Designing a minibinder for a non-canonical purine NTP pyrophosphatase

The problem at this site is how to cover a patch of phenylalanine, leucine and methionine side chains while accommodating the lysines, histidines and glutamines around it. Burying nonpolar surface is favorable, but a polar group that loses its water needs another partner. The target is the non-canonical purine NTP pyrophosphatase of a Candidatus Saccharibacteria bacterium, and the binder is a helical protein of 75 residues.

Target sequence: MQLTLVTGNKHKAEEWRRMMPADFKLTSHAVDLDELQSLDADAVIEHKVRQAYAQLGVPVVVEDVMSGLDELKGLPGPFIKFFVDQLGPDALHKMHKGSNKATATCTIGYFDGSHLIIARGVVHGQAVEPRGDTRFGFDCSFLPDGQDQTFGQMPRGLKDKVSHRALAIQDLVHQLRAL

Starting binder: MKKYKEMFLKMKLNPEQAKLFSLMMDVFEERVEEELSKVDDSESEEGKELKEKLERLREMKKSFNELVEELGFNE

The predicted pose of the binder on its target:
């Protein structure tokens, strides 16, 4: 099955290629999309994937990552990248007052002109002082429940199994095979 | 700055969410101020980076507070 991942982020594209089963042929393209900025994750991802399909005319996948603190009712949520870009990779940790419980969610949209699929991977964890690689979003400050290492510390092989992106791709593949 | 106000408008926060964001930014500022106070030389690379982060955060707070007043959320 052939899929086009619409992203300009090379790190994201490399992770997808490692995680997709061999029976899926994944290519990636960067296109300019008018992104809906809303707290409604499903509305955002559907808008994004339909726009990507309208531009490319082939089956497409898109993703968005959200992260936030439980005590802030999931904020900053879909706006996490803005805060990391402005305030640093430890933004989630610096935002917490009492509880540092945090959630990371990857939402994937698929559209082929007929079928719309929304897939999701959710990881619960804690926002902590940065440990490991600081170059990739909030990875260095997110410690998943059940792990001893932040996403920034994890070996590639472990992160590829337990991350919110890994879980979301597993959900996508499951739904695609049920079509 | 206008980019902060534009981002906050796009978030479409209700009054409860706006209160949470205000609290979050206050906590964030306190922590950056604490980190800066622990730097031996405020003119070092670390000190300058913390000062710049604090400046951005304060601009962000100012923009947010102005928007909250314009929307009438603070009663």

All structures and outcomes here are computed, and none has been confirmed by experiment. Each candidate is compared with the parent sequence, meaning the best design so far. Substitutions are always in the binder, and target residues are identified as such.

The first candidate is Y4F/F8L/R31Y. In helix 1, Tyr4 rests on target Phe82 and hydrogen bonds to target Gln86, while Phe8 grazes target Phe83. In helix 2, Arg31 hydrogen bonds to the target backbone at His93, Lys94 and His96. With these substitutions, predicted binding is far down on the parent sequence. No reliable pose emerges, so any explanation is an inference, but tyrosine cannot reproduce arginine's spread of hydrogen bond donors.

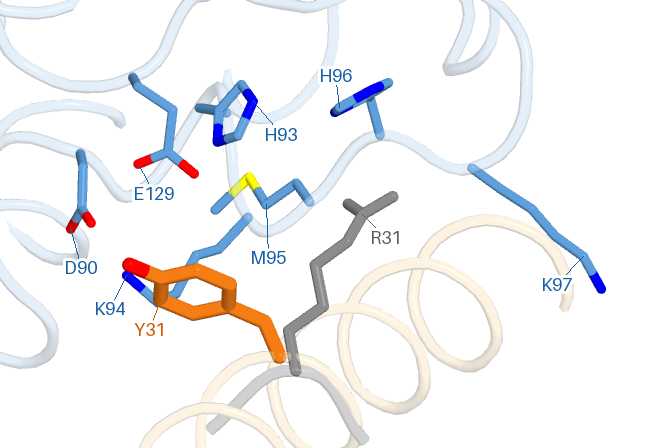
R31Y overlaid on the parent pose near target His93, Lys94 and His96, with the old side chain gray, the new one orange and target residues blue. Here and below, any dashes link polar atoms that lie close in one sampled model; some don't hold up in repeat predictions, and the text doesn't count them.

Y4I/F8W/E35I changes the same two helix 1 aromatics along with Glu35, which forms a salt bridge from helix 2 to target Lys94. For predicted binding, the set is strongly detrimental. The binder cannot be placed with confidence, and the missing charge pair and the bulk of tryptophan are both plausible causes.

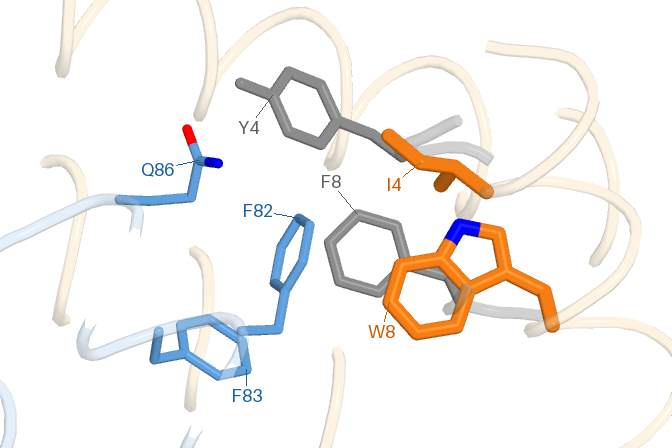
Y4I and F8W beside target Phe82, Phe83 and Gln86.

M7V/M24V/F28Q alters the nonpolar face. Met7 lies against target Phe79 and Phe82, Met24 against target Leu72 and Met95, and Phe28 against target Leu87, Ala91, Lys94 and Met95. Against the parent sequence, the computed result is far worse, with no dependable pose. Valine has less reach than methionine and glutamine is polar, so the patch is probably poorly covered.

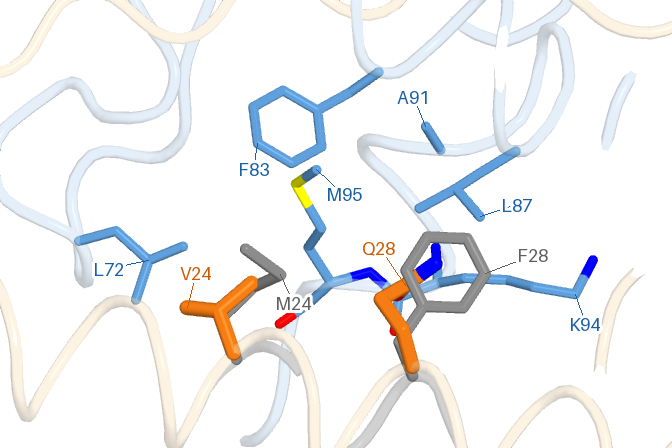
F28Q and M24V overlaid on the parent pose, with target Leu72, Leu87, Ala91 and Met95.

In K3Q/F8Y/V32E, the original Lys3 and Phe8 only brush target Gln86 and Phe83 respectively, while Val32 leans on target Lys94. The predicted consequence is that binding worsens greatly, and the geometry becomes uncertain. Although glutamate could pair with lysine, it may be a poor replacement for nonpolar contact along the lysine's carbon chain.

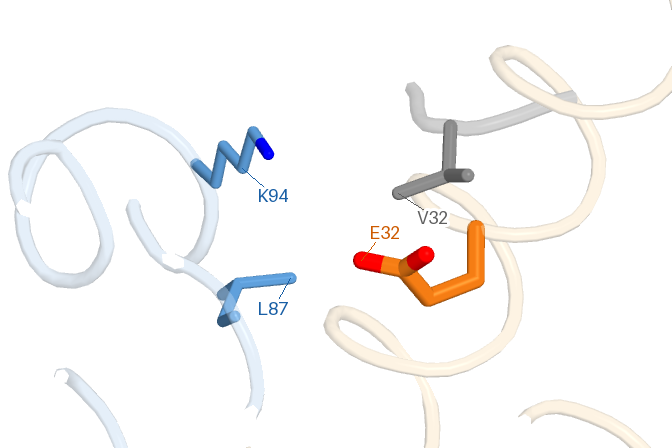
V32E beside target Leu87 and Lys94.

M11F/E16D/Q17H replaces Met11, which touches target Phe79, and two marginal helix 2 residues, Glu16 near target Lys73 and Gln17 near target Leu39 and Leu75. The calculations indicate that this disfavors complex formation. Phe11 keeps the contact with target Phe79 and His17 meets target Leu39, but Asp16 has no steady partner and Met7 loses target Phe79. The rigid ring may displace its neighbor, though the mixed gains and losses do not settle the cause.

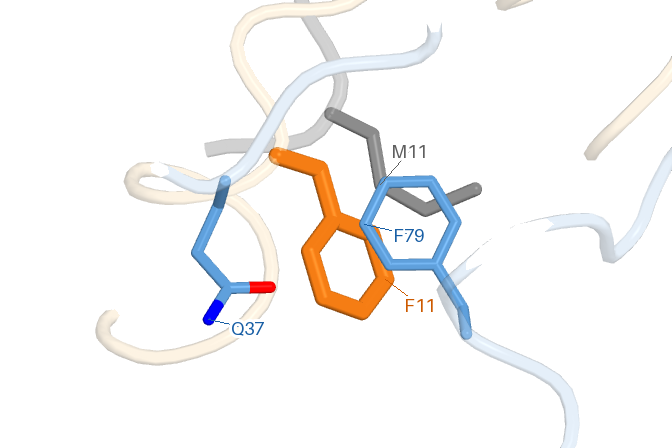
M11F with target Gln37 and Phe79.

Next comes L20K/V27A/M60S. Leu20 sits on target Leu72 and Lys73, Val27 on target Lys97, and Met60, in helix 3, on target Phe83, Gln86 and Leu87. Modelled binding drops far below that of the parent sequence, without a trustworthy pose. Two side chains shrink and a positive charge arrives beside a target lysine, any of which could be costly.

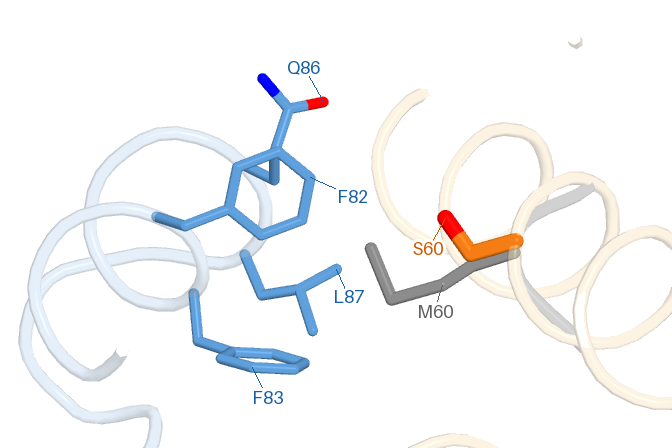
M60S overlaid on the parent pose, with target Phe82, Phe83, Gln86 and Leu87.

M7V/M11W/R56S replaces both methionines that touch target Phe79, plus Arg56, which hydrogen bonds from helix 3 to the backbone of target Gln86. The combination is predicted to be highly detrimental, and no clear arrangement is found. Flexible methionines may fit around the ring better than a short valine or a large indole, and serine is probably too short for the hydrogen bond.

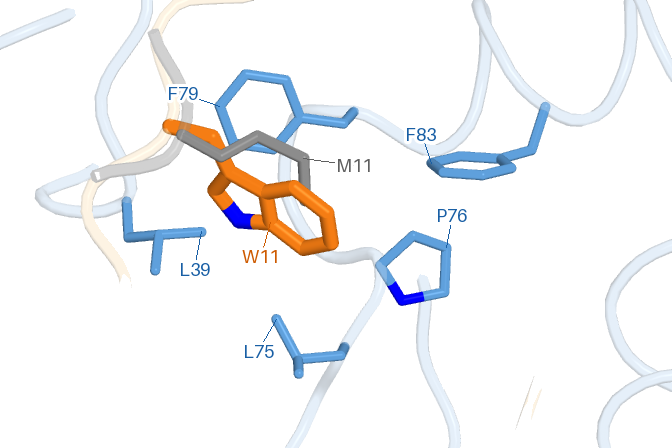
M11W overlaid on the parent pose, with target Leu39, Leu75, Pro76 and Phe79.

Y4F/F28L/L57I makes a substitution in each helix. Tyr4 contacts target Phe82 and Gln86, Phe28 lies among target Leu87, Ala91, Lys94 and Met95, and Leu57 touches target Leu87. Relative to the parent sequence, the prediction is better, and all three substitutions are carried forward.

Phe4 keeps target Phe82 but gives up target Gln86, Leu28 trades target Ala91 for target Phe83, and Ile57 stays on target Leu87. Met24 and Met25 now also reach target Phe83, and Met24 adds target Pro76. A smaller side chain at position 28 may let helix 2 settle onto the patch, although no substitution is tested alone.

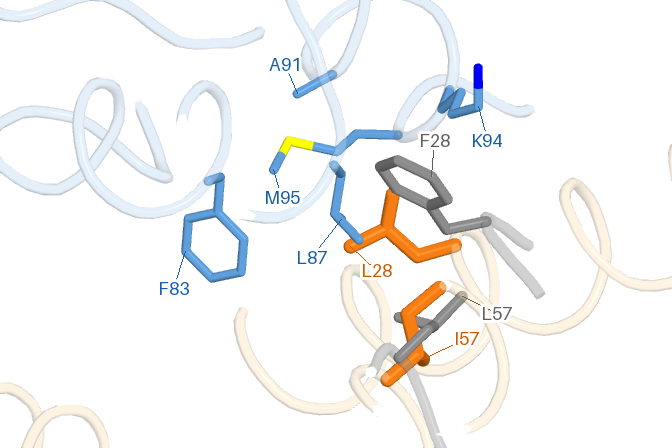
F28L and L57I with target Phe83, Leu87, Ala91, Lys94 and Met95.

F8L/V27T/R56K is built on this new parent sequence, where Phe8 has no steady contact, Val27 touches target Met95 and Lys97, and Arg56 lies against target Gln86 and bonds to its backbone. The computed consequence is that binding improves, and this candidate becomes the parent sequence. Leu8 reaches target Phe79, Thr27 keeps valine's contacts, and Lys56 retains the hydrogen bond. The added packing at position 8 is a plausible reason, since leucine may fit where a flat ring does not.

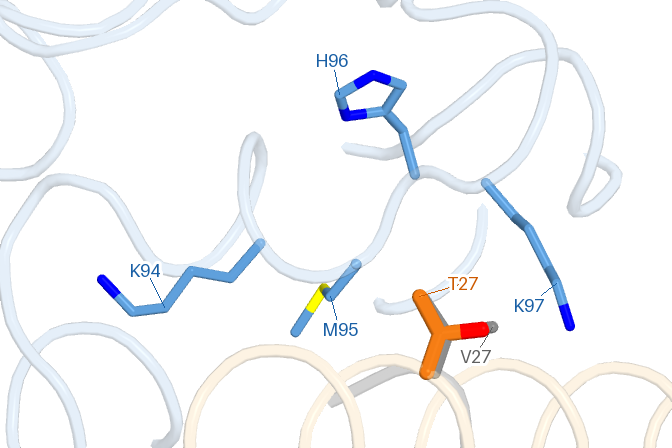
V27T with target Lys94, Met95, His96 and Lys97.

F21I/M24L/K53Y reaches into the center. Phe21 touches target Leu75, Phe79 and Phe83, and Met24 spans target Leu72, Leu75, Pro76, Phe83 and Met95. Lys53 bonds to the backbone of target Leu87, close to the like charge of target Lys94. The calculations indicate that the set strongly disfavors the complex. The binder shifts, with Ile21 losing target Leu75 and Phe83 and Leu24 losing target Leu72 and Met95. Tyr53 keeps the hydrogen bond and removes the repulsion, but that apparently cannot offset the disturbed central packing.

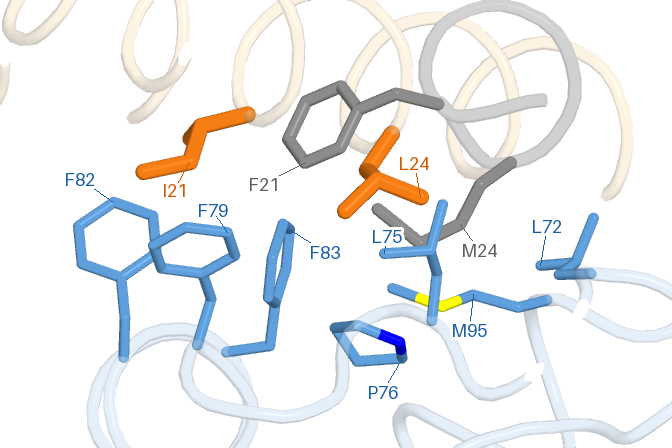
M24L and F21I among target Leu72, Leu75, Phe79, Phe83 and Met95.

L13F/E30K/R31M changes Leu13, a loop residue that skims target Leu39, and Glu30, which pairs with target Lys97. It also replaces Arg31, now bonded to the target backbone at His93 and His96. Predicted binding falls steeply, and the pose is unresolved. Reversing the charge probably turns attraction into repulsion, and methionine cannot donate arginine's hydrogen bonds.

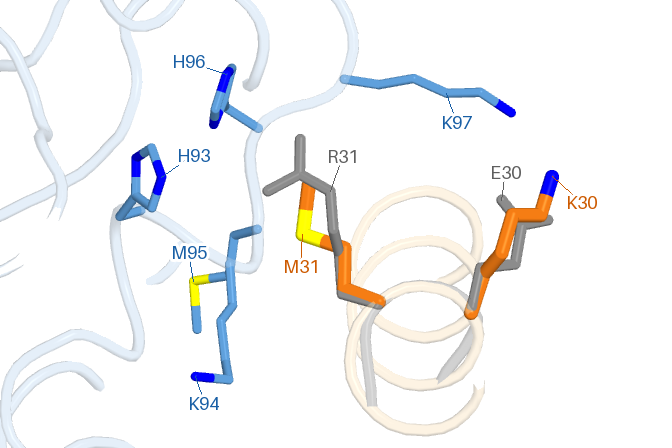
R31M and E30K overlaid on the parent pose, with target His93, His96 and Lys97.

T27V/V32L/K56R restores two starting residues and enlarges Val32, which touches target Lys94. Thr27 contacts target Met95 and Lys97, and Lys56 bonds to the backbone of target Gln86. For predicted binding, this is about neutral, so the parent sequence stays. All three replacements keep those partners, suggesting tolerance of conservative changes. The result also hints that F8L mattered in the earlier gain, though V32L prevents a clean comparison.

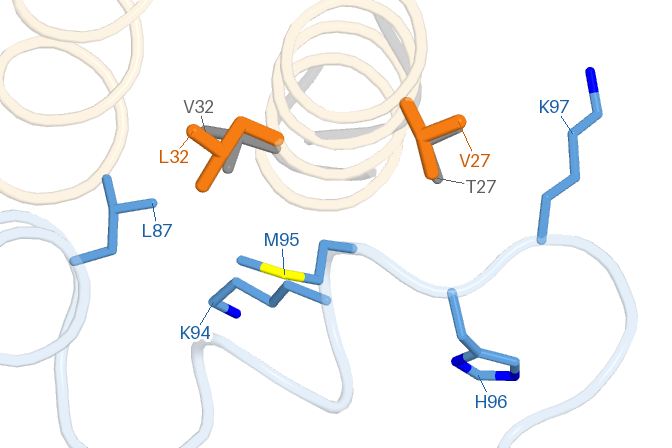
T27V and V32L with target Leu87, Lys94, Met95 and Lys97.

L28Y/R31Q/K56E replaces Leu28, nestled among target Phe83, Leu87, Lys94 and Met95, along with Arg31 and Lys56, both donors to the target backbone. Compared with the parent sequence, the modelled outcome is much worse, and no convincing pose appears. Tyrosine may crowd the patch, glutamine is shorter than arginine, and a charged glutamate cannot donate to a carbonyl.

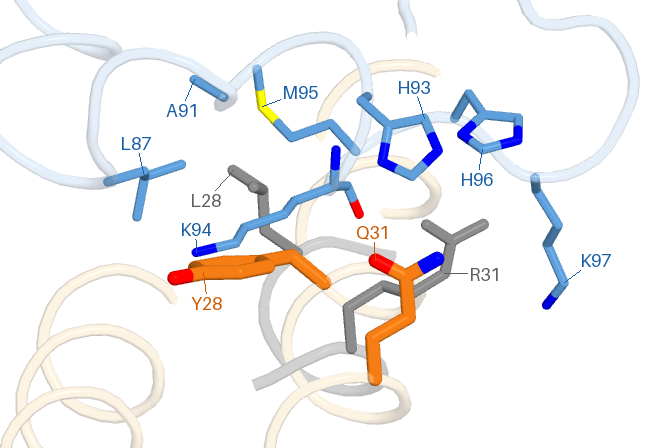
L28Y and R31Q with target Leu87, His93, Lys94, Met95 and His96.

F4Y/M24L/E35K involves Phe4 on target Phe82, Met24 in the middle of the patch, and Glu35 in its salt bridge with target Lys94. The expected consequence is that binding worsens sharply. In a shifted pose, Tyr4 has no steady contact and Lys35 faces a like charge. Leu24 gains target Phe79 but again loses target Leu72 and Met95. That repetition suggests methionine's reach matters, although the charge reversal could also contribute.

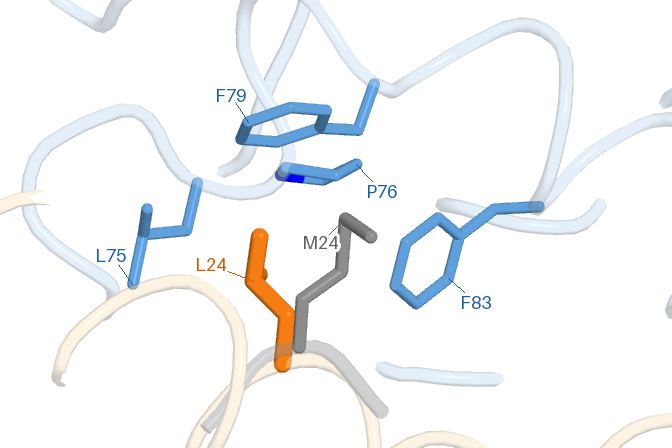
M24L, with the parent binder overlaid on the new pose, near target Leu75, Pro76, Phe79 and Phe83.

F4L/Q17N/M24E changes those same packing residues, Phe4 and Met24, plus Gln17 at the fringe of target Leu39 and Leu75. According to the calculations, it heavily disfavors complex formation. There is no reliable structure to inspect, but burying a carboxylate among nonpolar side chains is a likely penalty.

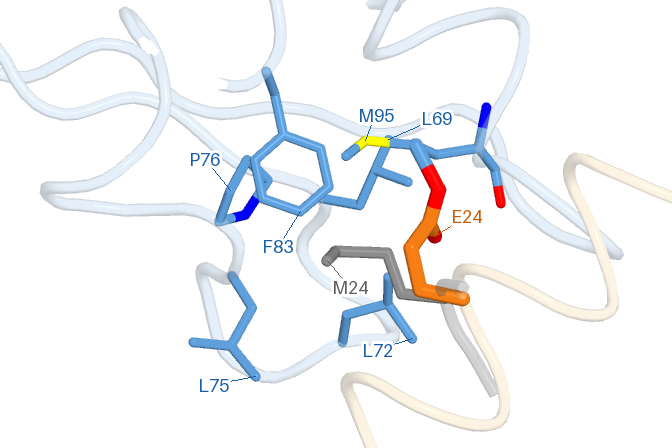
M24E among target Leu72, Leu75, Pro76, Phe83 and Met95.

L8F/L20R/K56T replaces Leu8 on target Phe79, Leu20 on target Leu72 and Lys73, and Lys56 at the backbone of target Gln86. Predicted binding is down on the parent sequence. Phe8 again lacks a steady contact, Arg20 keeps its packing but brings positive charge near target Lys73, and Thr56 loses the hydrogen bond. Each could account for part of the decline.

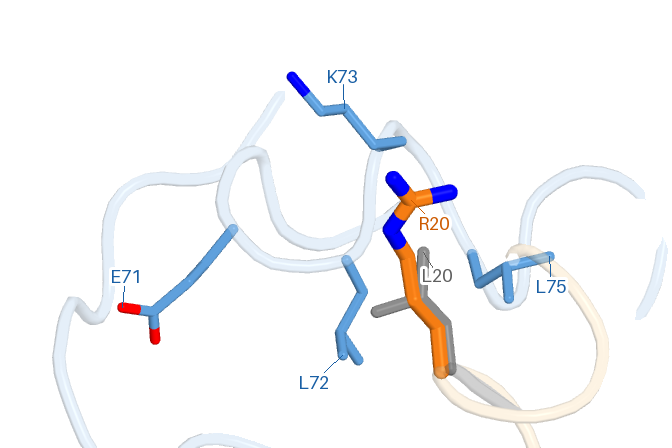
L20R with target Glu71, Leu72, Lys73 and Leu75.

L28S/R31F/E49D changes Leu28 on the nonpolar patch, Arg31 at the target backbone, and Glu49, a helix 3 residue with no steady target partner. For modelled binding, it is severely detrimental. Ser28 scarcely reaches the target, Phe31 rests on target His93 and Lys94 without the hydrogen bonds, and Asp49 remains unengaged. The Glu35 salt bridge and Lys56 hydrogen bond also disappear, suggesting that this whole side of the interface loosens.

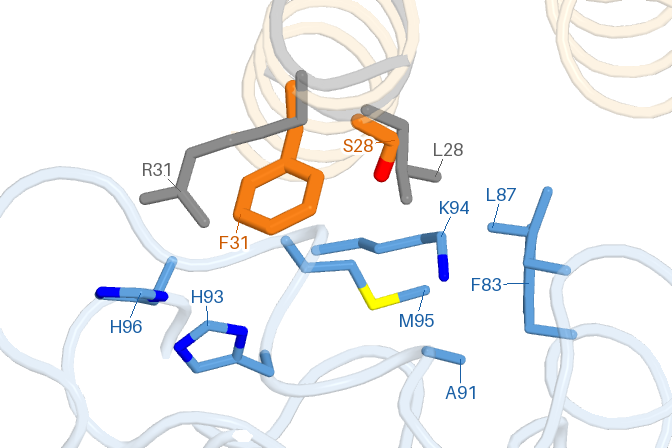
L28S and R31F with target Phe83, Leu87, His93, Lys94 and Met95.

The best design overall is the ninth candidate, which carries Y4F/F8L/V27T/F28L/R56K/L57I. It is predicted to bind far better than the starting binder, and its interface is modelled with confidence.

Final binder: MKKFKEMLLKMKLNPEQAKLFSLMMDTLEERVEEELSKVDDSESEEGKELKEKLEKIREMKKSFNELVEELGFNE

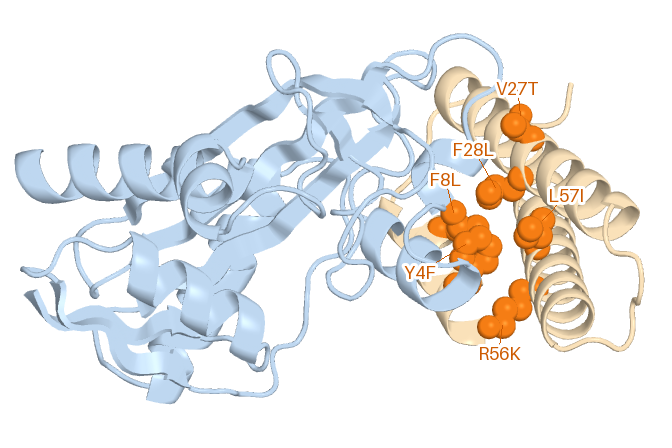
The final complex, with the target pale blue, the binder pale orange and side chains that differ from the start as orange spheres.

The predictions favor a closely fitted nonpolar face over target Phe79, Phe82, Phe83 and Leu87. Helix 2 supplies its center, with an aromatic Phe21, a long, flexible Met24 and a medium-sized Leu28, flanked by Leu20 and Met25. Helix 1 puts Phe4 on target Phe82 and gathers Met7, Leu8 and Met11 around target Phe79, while helix 3 adds Ile57 and Met60.

At the rim, they favor long donors that reach the target backbone, namely Arg31, Lys53 and either lysine or arginine at position 56. They also favor Glu30 and Glu35 opposite target Lys97 and Lys94. Binder position 27 appears to accept threonine or valine, and position 32 valine or leucine.

The lower-ranked candidates argue against polar or shortened side chains in the center, aromatics at binder positions 8 and 11, replacing Arg31, and adding positive charge beside the target's lysines. Because the substitutions come in groups, each of these preferences is an inference from combined predicted effects.